# A helical minibinder against a Woesebacteria KH domain

The starting design is an 81-residue helical minibinder that lays its first and fourth helices against a KH domain-containing protein from Candidatus Woesebacteria bacterium.

Target: MEELLKFIISSIIPGKDVTISKEETEDGLITFYIKPNSEDAGILIGKGGKVIKSISQILKIKATLMKKRIILKVVSENQEN

Starting design: EKKVYNNLIFLLIRIAARLLKEAPGDEAKEIKKIIKALKKLKKQNPKEQKKGLAKLLKKKKNKKFLKRIIKLYKFIEEIIQ

Computed backbone of the complex, before any changes:
């Protein structure tokens, strides 16, 4: 799942590093935290969230086969200091 | 299942659009043709989308500049048949 997520993101936002981390709870929920540059966050989310939703739907097919639930969260690196 | 191909085609269009921004003229022309074909497929039912994607991408697997498009397509086909 993480490998597929990294591949899709790097294909949409080529040439830049995007930090991806995950947390898994004991009940089988995996939350992926996606930390793009501020410039790339809009691209990753897309109009009406359609880009990130499409990525999520693709990943959910794999997740269901593994009996896992997933959430994707796009996280801003900037805390407004 | 119905949304899988629609979401895949949507993401392939986004990936192709990113590749187009950096592509030299001859590659750009081919990428533009791929985007046009993908947009047409997006309006079709899942059976026609599956068939049309296979036809569109089958002869392009040896083209390095399309590697990301081909790899995502193959990965999803392996998951959903």
């Amino acid at each position: 799942m993480e490998e597929l997520l990294k591949f899709i993101i790097s294909s949409i936002i080529p040439g830049k590093d995007v930090t991806i981390s995950k947390e898994e709870t004991e009940d089988g929920l995996i939350t992926f935290y996606i930390k793009p540059n501020s410039e790339d966050a809009g691209i990753l989310i897309g109009k009406g969230g359609k880009v990130i939703k499409s990525i999520s739907q693709i990943l959910k097919i794999k997740a269901t086969l593994m009996k896992k639930r997933i959430i994707l969260k796009v996280v801003s690196e900037n805390q407004e200091n | 299942e119905k949304k899988v191909y629609n979401n895949l085609i949507f993401l392939l269009i986004r990936i192709a659009a990113r590749l187009l921004k950096e592509a030299p003229g001859d590659e750009a022309k081919e990428i533009k043709k791929i985007i046009k074909a993908l947009k047409k497929l997006k309006k079709q039912n899942p059976k026609e989308q599956k068939k049309g994607l296979a036809k569109l991408l089958k002869k392009k697997k040896n083209k390095k500049f399309l590697k990301r498009i081909i790899k995502l397509y193959k990965f999803i086909e392996e998951i959903i048949q």

On helix 1, binder V4, N7, F10, L11 and R14 follow the target helix running from K50 to I61, while I15 and R18 reach target S11, I12 and P14. On helix 4, binder R68, K71, L72 and F75 cover the target's N-terminal helix, and I76 and I79 meet target I58, I61 and K62. All structures and binding effects here come from calculation, not experiment. Each variant is built on and compared with the current lead, initially this design.

## The two contact helices

The first variant combines F10->M, R18->I and F75->A, and the result is a large predicted loss. Binder F10 had rested on target K50, V51 and S54, R18 on I12 and P14, and F75 on L4. No reliable pose emerges. Shrinking side chains on both helices may cost too much buried surface, but the blame cannot be divided.

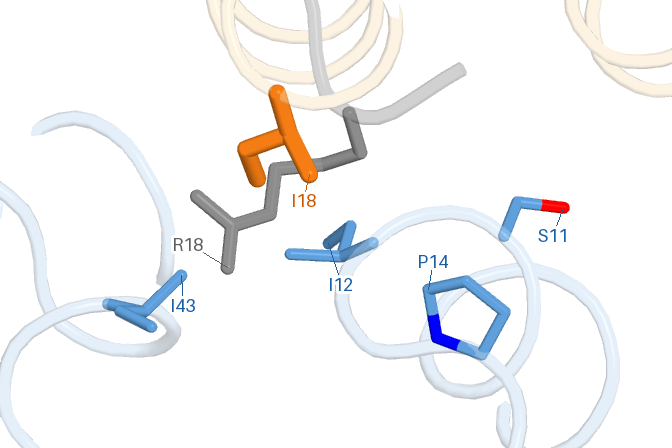
R18->I near target S11, I12, P14 and I43, with the old side chain gray, the new one orange and target residues blue. Only one of the repeated predictions is pictured each time, with dashes for its possible hydrogen bonds; the text goes by what most predictions agree on, which may be fewer bonds.

L8->F, I15->M and R18->G together are inferior by the score. Binder M15 still meets target S11, but F8 loses the leucine's faint touch on I58, and G18 only grazes the patch arginine covered. Glycine also tends to destabilize helices, which may contribute.

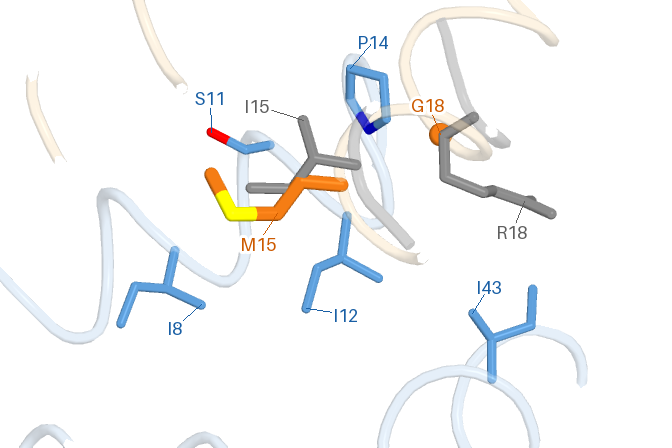
R18->G and I15->M beside target I8, S11, I12, P14 and I43.

Pairing A16->S with R18->Q is computed to be strongly unfavorable. Binder A16 had no steady target contact, whereas R18 lay against target I12 and P14. With no dependable pose for the variant, contacts cannot tell us which replacement matters.

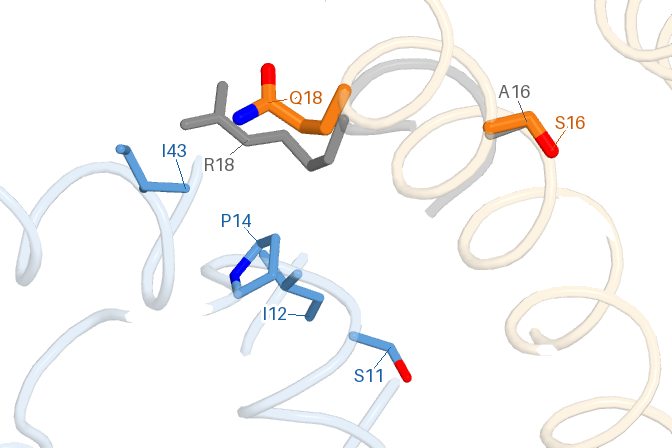
R18->Q and A16->S with target S11, I12, P14 and I43.

With L8->E and K71->Q, the predicted loss is again large, and the placement uncertain. Binder L8 only brushed target I58, while K71 leaned on F7. A charge at position 8 might disturb the binder's own packing, or glutamine might cover the aromatic ring less well than lysine's long stem.

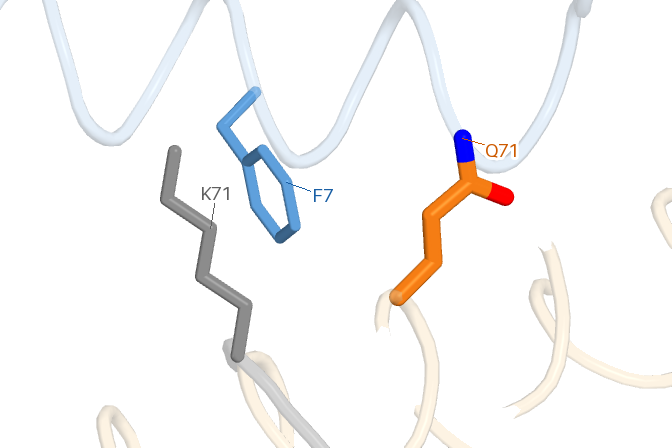
K71->Q beside target F7, with the variant laid onto the earlier design's pose.

L11->W, K71->S and I80->A make a variant far inferior by the score. Binder L11 sat centrally on target S54 and I55, K71 on F7, and I80 at the fringe of I61. No convincing complex is modelled; tryptophan may be too bulky for that central site, and serine too short for F7.

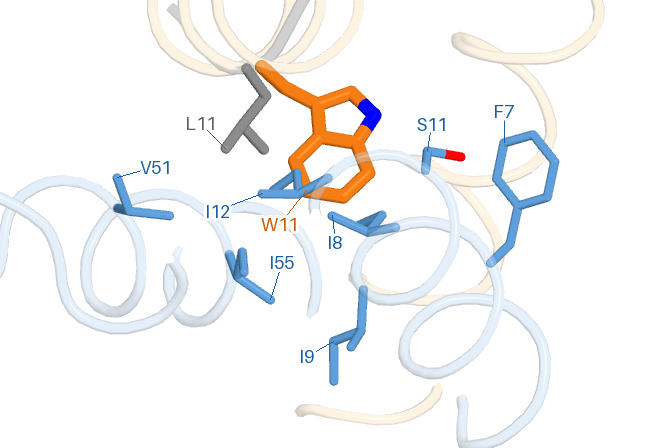
L11->W among target F7, I8, S11, I12, V51 and I55, overlaid on the earlier design's pose.

Combining L8->M, L72->E and I80->L brings a large predicted loss, without a trustworthy pose. Binder L8 and I80 were marginal contacts, but L72 lay on target F7 and I8. A carboxylate against those nonpolar side chains is the likeliest problem, though it is not tested alone.

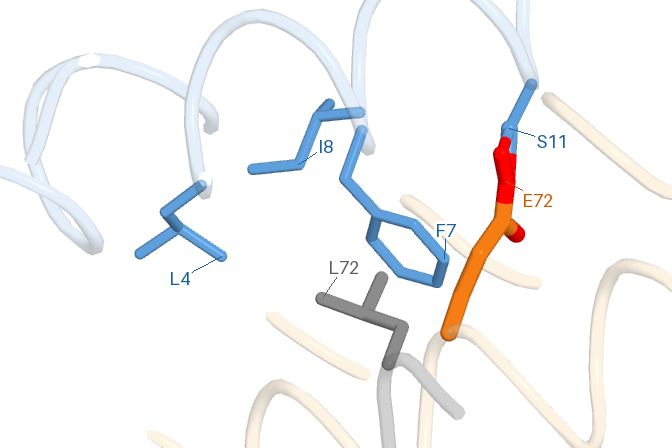
L72->E facing target L4, F7, I8 and S11.

## Around target S54 and the flanking contacts

N7->H, R14->T and L56->I give a predicted gain. Binder H7 keeps the asparagine's hydrogen bond to target S54 and its packing on S54 and I58, and also reaches Q57. T14 only skims I12 and V51, where arginine had packed on V51, and position 56, in helix 3, stays off the target. A ring that both hydrogen bonds and covers more surface plausibly helps, although the credit is shared. This variant becomes the current lead.

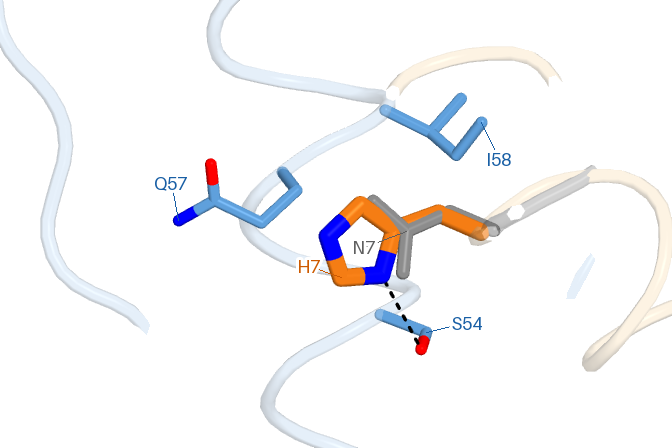
N7->H against target S54, Q57 and I58.

F10->T, R18->Q and I76->V leave the score about level. Binder position 10 moves from target K50 and V51 to S54. In the current lead, R18 hydrogen bonds to the I12 backbone and packs on I12 and I43; glutamine retains only I43. V76 keeps I58 but releases L4. Meanwhile T14 settles on V51, perhaps compensating. None of these replacements is kept.

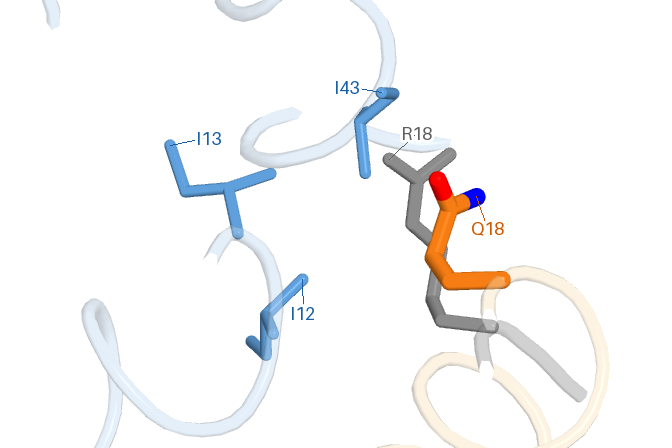
R18->Q near target I12, I13 and I43.

V4->I with R68->L is computed to be unfavorable. Binder I4 adds target I58 to its contact with I61, but L68 hardly reaches F7 or S11, where arginine had packed on S11. Binder I76 also loses target L4. A shorter, nonpolar side chain probably suits the serine-lined edge poorly.

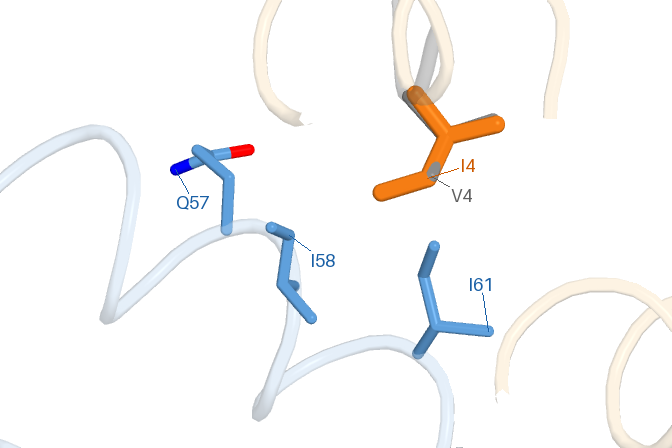
V4->I beside target Q57, I58 and I61.

The variant with F10->V and F75->M is superior by the score. Binder V10 sits on target S54 instead of K50 and V51, while M75 holds L4 and adds F7. Binder T14 now packs on V51, and R68 regains its packing on F7 and hydrogen bond to S11. A smaller residue on one helix and a flexible one on the other may let both seat better. Both replacements pass into the current lead.

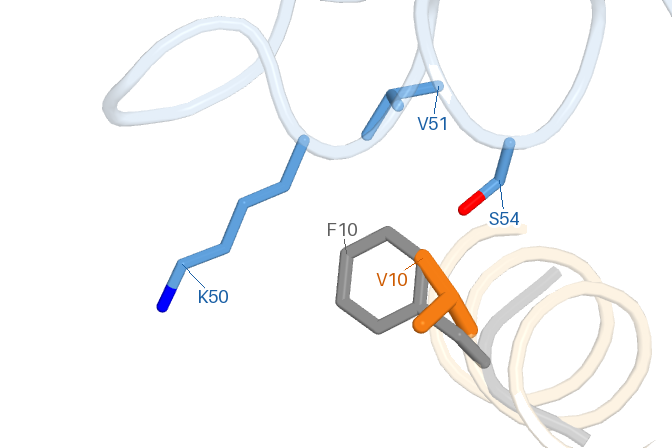
F10->V with target K50, V51 and S54.

Next come E1->S and R18->Q, for a predicted gain. Binder S1 brushes target I61, which the glutamate did not steadily contact, and Q18 keeps I43 while giving up arginine's packing and backbone hydrogen bond at I12. The contacts do not explain the gain well. R18->Q has now accompanied a loss, a tie and a gain, so its partners and background evidently matter. The pair joins the current lead.

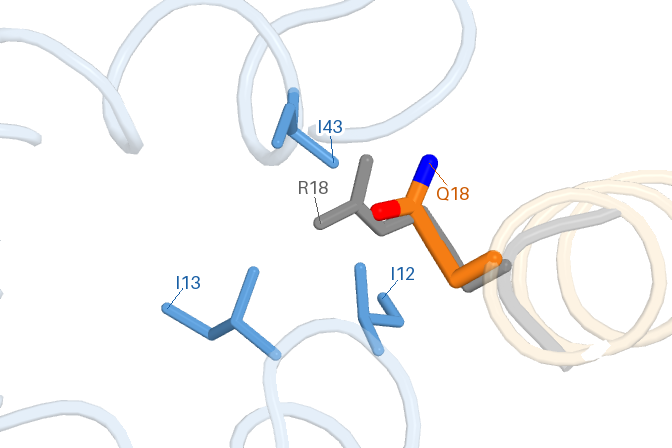
R18->Q alongside target I12, I13 and I43.

## The outer surface and the rim near target I12

E27->R, E30->A and K47->R produce no appreciable predicted change and are not carried forward. These binder positions, on helices 2 and 3, have no steady target contact before or after, so the added positive charge seems to go unnoticed.

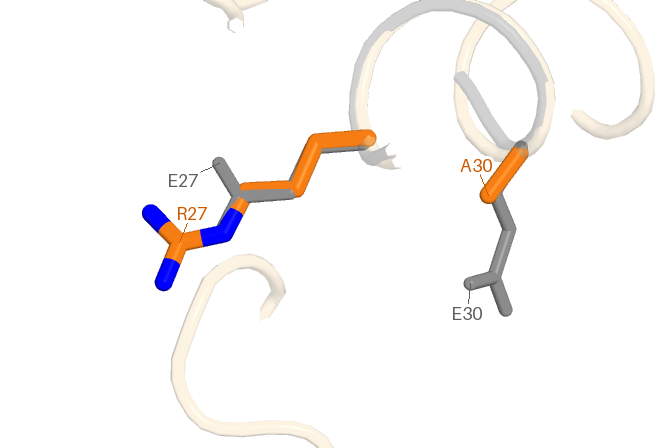
E27->R and E30->A, with no target residue close enough to be drawn.

T14->V, Q18->I and I76->V are computed to be roughly neutral. Binder V14 keeps target I12 but loses V51, I18 trades I43 for P14, and V76 lets go of L4. A greasier rim seems to rearrange contacts without a net benefit, and the current lead stands.

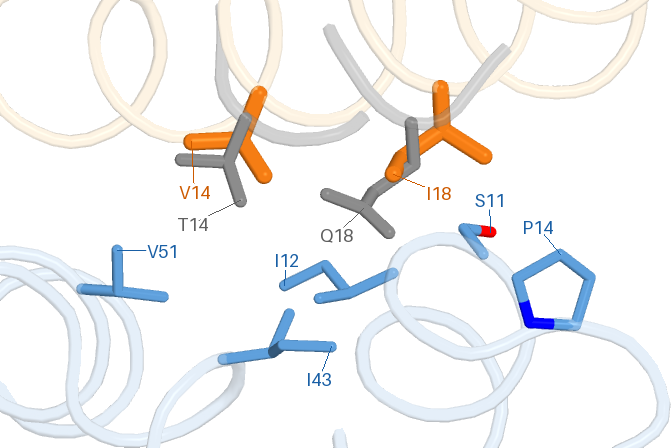
Q18->I and T14->V near target S11, I12, P14, I43 and V51.

The score is also essentially unmoved by E22->K and P24->K, which are set aside. At the end of binder helix 1 and in the following loop, neither old nor new side chains steadily engage the target.

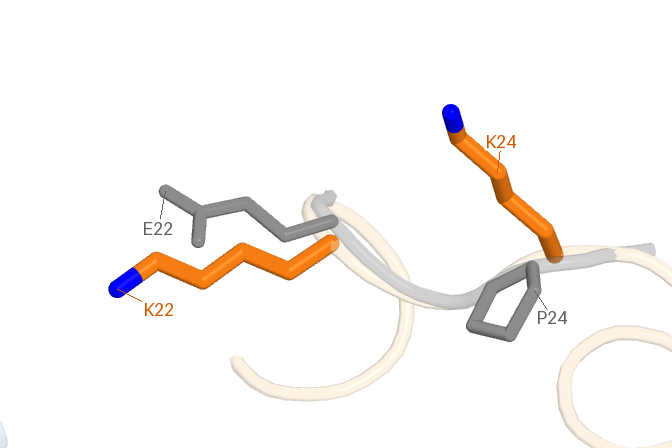
E22->K and P24->K, too far from the target for any of its residues to be drawn.

## The hydrophobic center and its neighbors

I15->L, K71->I and I76->V together are computed to be strongly unfavorable. Binder L15 keeps target S11 but loses I12, I71 still meets F7, and V76 again loses L4. Elsewhere, L11 leaves target I8, and R68 loses F7 and its hydrogen bond to S10. Since I76->V has appeared in neutral variants, suspicion falls on positions 15 and 71, where a change in branching may shift the helices.

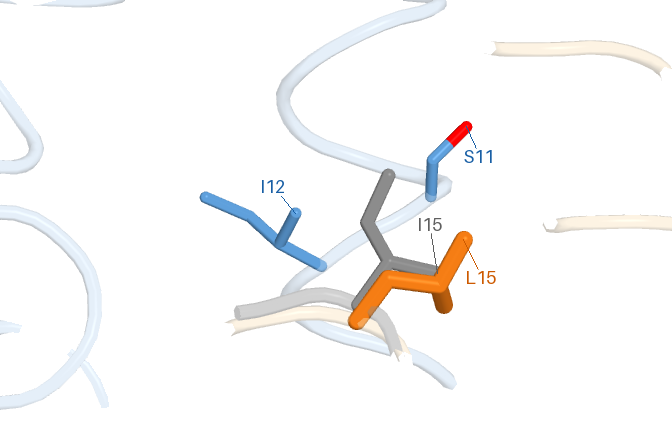
I15->L against target S11 and I12.

A large predicted loss follows L11->K with R68->M, and no credible pose remains. In the current lead, binder L11 nestles among target I8, S54, I55 and I58, and R68 hydrogen bonds to S10 and S11. Lysine would bury a charge in a mostly nonpolar site, and methionine cannot reproduce those bonds; either could be enough.

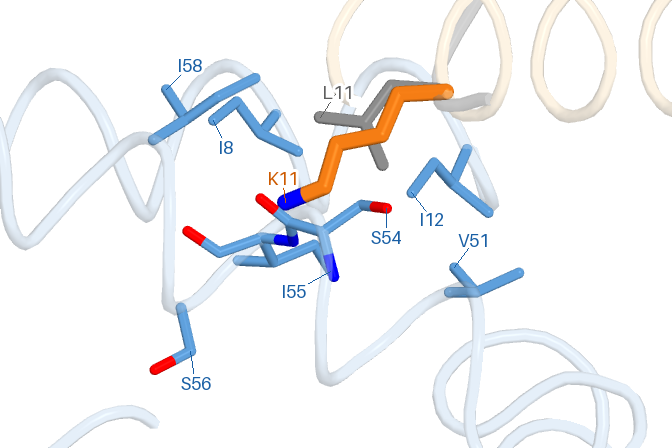
L11->K among target I8, I12, V51, S54, I55 and I58, superimposed on the earlier design's pose.

L8->I, L11->M and I79->N prove far inferior by the score. Binder position 8 still just grazes target I58, and M11 keeps I55 and I58 but loses I8 and S54. N79 turns glancing contacts into packing on L4 and K62, with a hydrogen bond to K62, while R68 loses its bond to S10. The new peripheral bond apparently cannot offset a disturbed center.

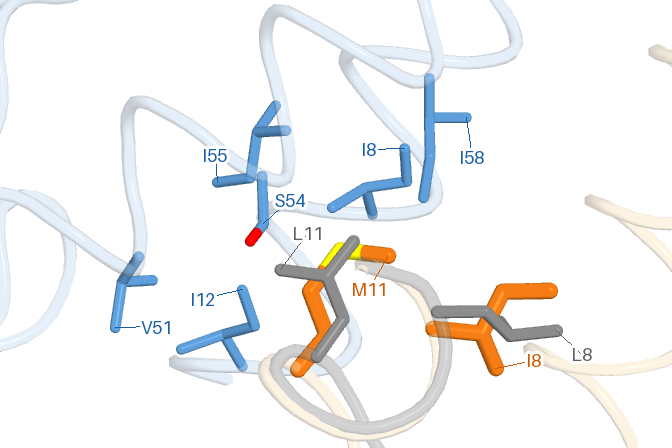
L11->M and L8->I with target I8, I12, V51, S54, I55 and I58.

For E30->A with I76->V, the predicted effect is negligible. Binder position 30 remains off the target, and V76 holds target I58 while losing L4. This is the cleanest sign that the L4 contact from position 76 is dispensable. The current lead is unchanged.

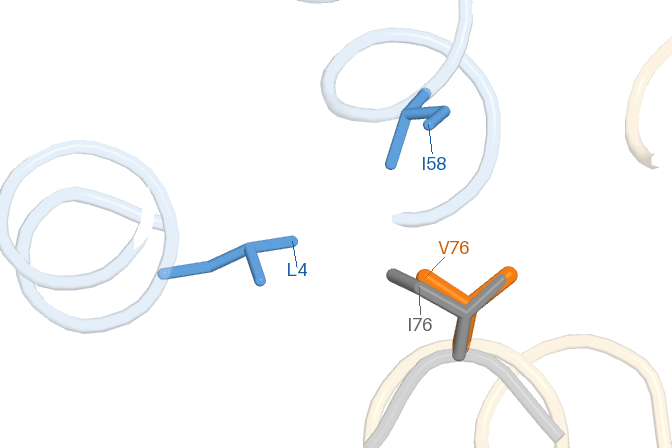
I76->V beside target L4 and I58.

V10->I, L11->M and I76->L yield a large predicted loss. Binder I10 keeps target S54 and swaps K50 for V51, L76 loses L4, and M11 touches the same residues as leucine did. Binder T14 slips off I12, and K42 comes near the like-charged target K50. These shifts only partly explain so large a drop, but both variants with M11 fare badly, suggesting that leucine's shape matters.

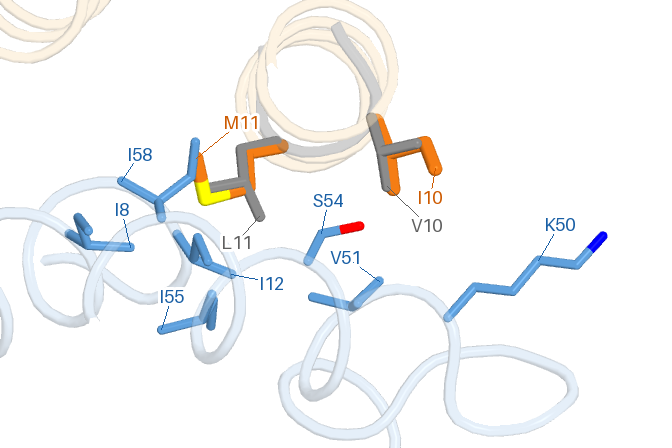
L11->M and V10->I among target I8, I12, K50, V51, S54, I55 and I58.

## What this target wants from a binder

The best design overall carries E1->S, N7->H, F10->V, R14->T, R18->Q, L56->I and F75->M. It is far superior to the start by the score, and its interface is predicted with confidence.

Final design: SKKVYNHLIVLLITIAAQLLKEAPGDEAKEIKKIIKALKKLKKQNPKEQKKGLAKILKKKKNKKFLKRIIKLYKMIEEIIQ

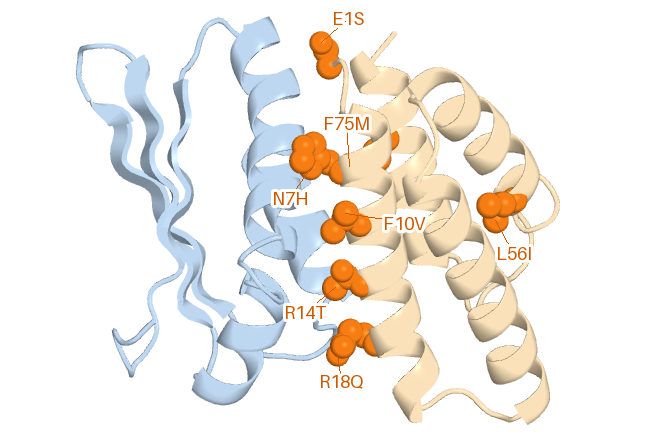
The whole final complex, with the target pale blue, the binder pale orange and side chains that differ from the start as orange spheres.

The predictions favor a closely fitted aliphatic center: binder L11 among target I8, I55 and I58, I15 on S11 and I12, and L72 on F7 and I8. Around it, they favor long side chains on target F7, supplied by binder K71 and M75, and polar partners for the serines, with H7 bonding to S54 and R68 to S10 and S11. Compact residues suit binder positions 4, 10 and 14, and position 76 accepts isoleucine or valine against target I58. Glutamine serves at position 18, depending on context, and the outer surface tolerates the charge changes tried.

The predictions argue against charge at binder positions 11 and 72, tryptophan or methionine at 11, and a nonpolar residue at 68. Every variant altering L8 also loses ground, despite its slight target contact. Because replacements always came in groups, these preferences remain inferences about individual positions.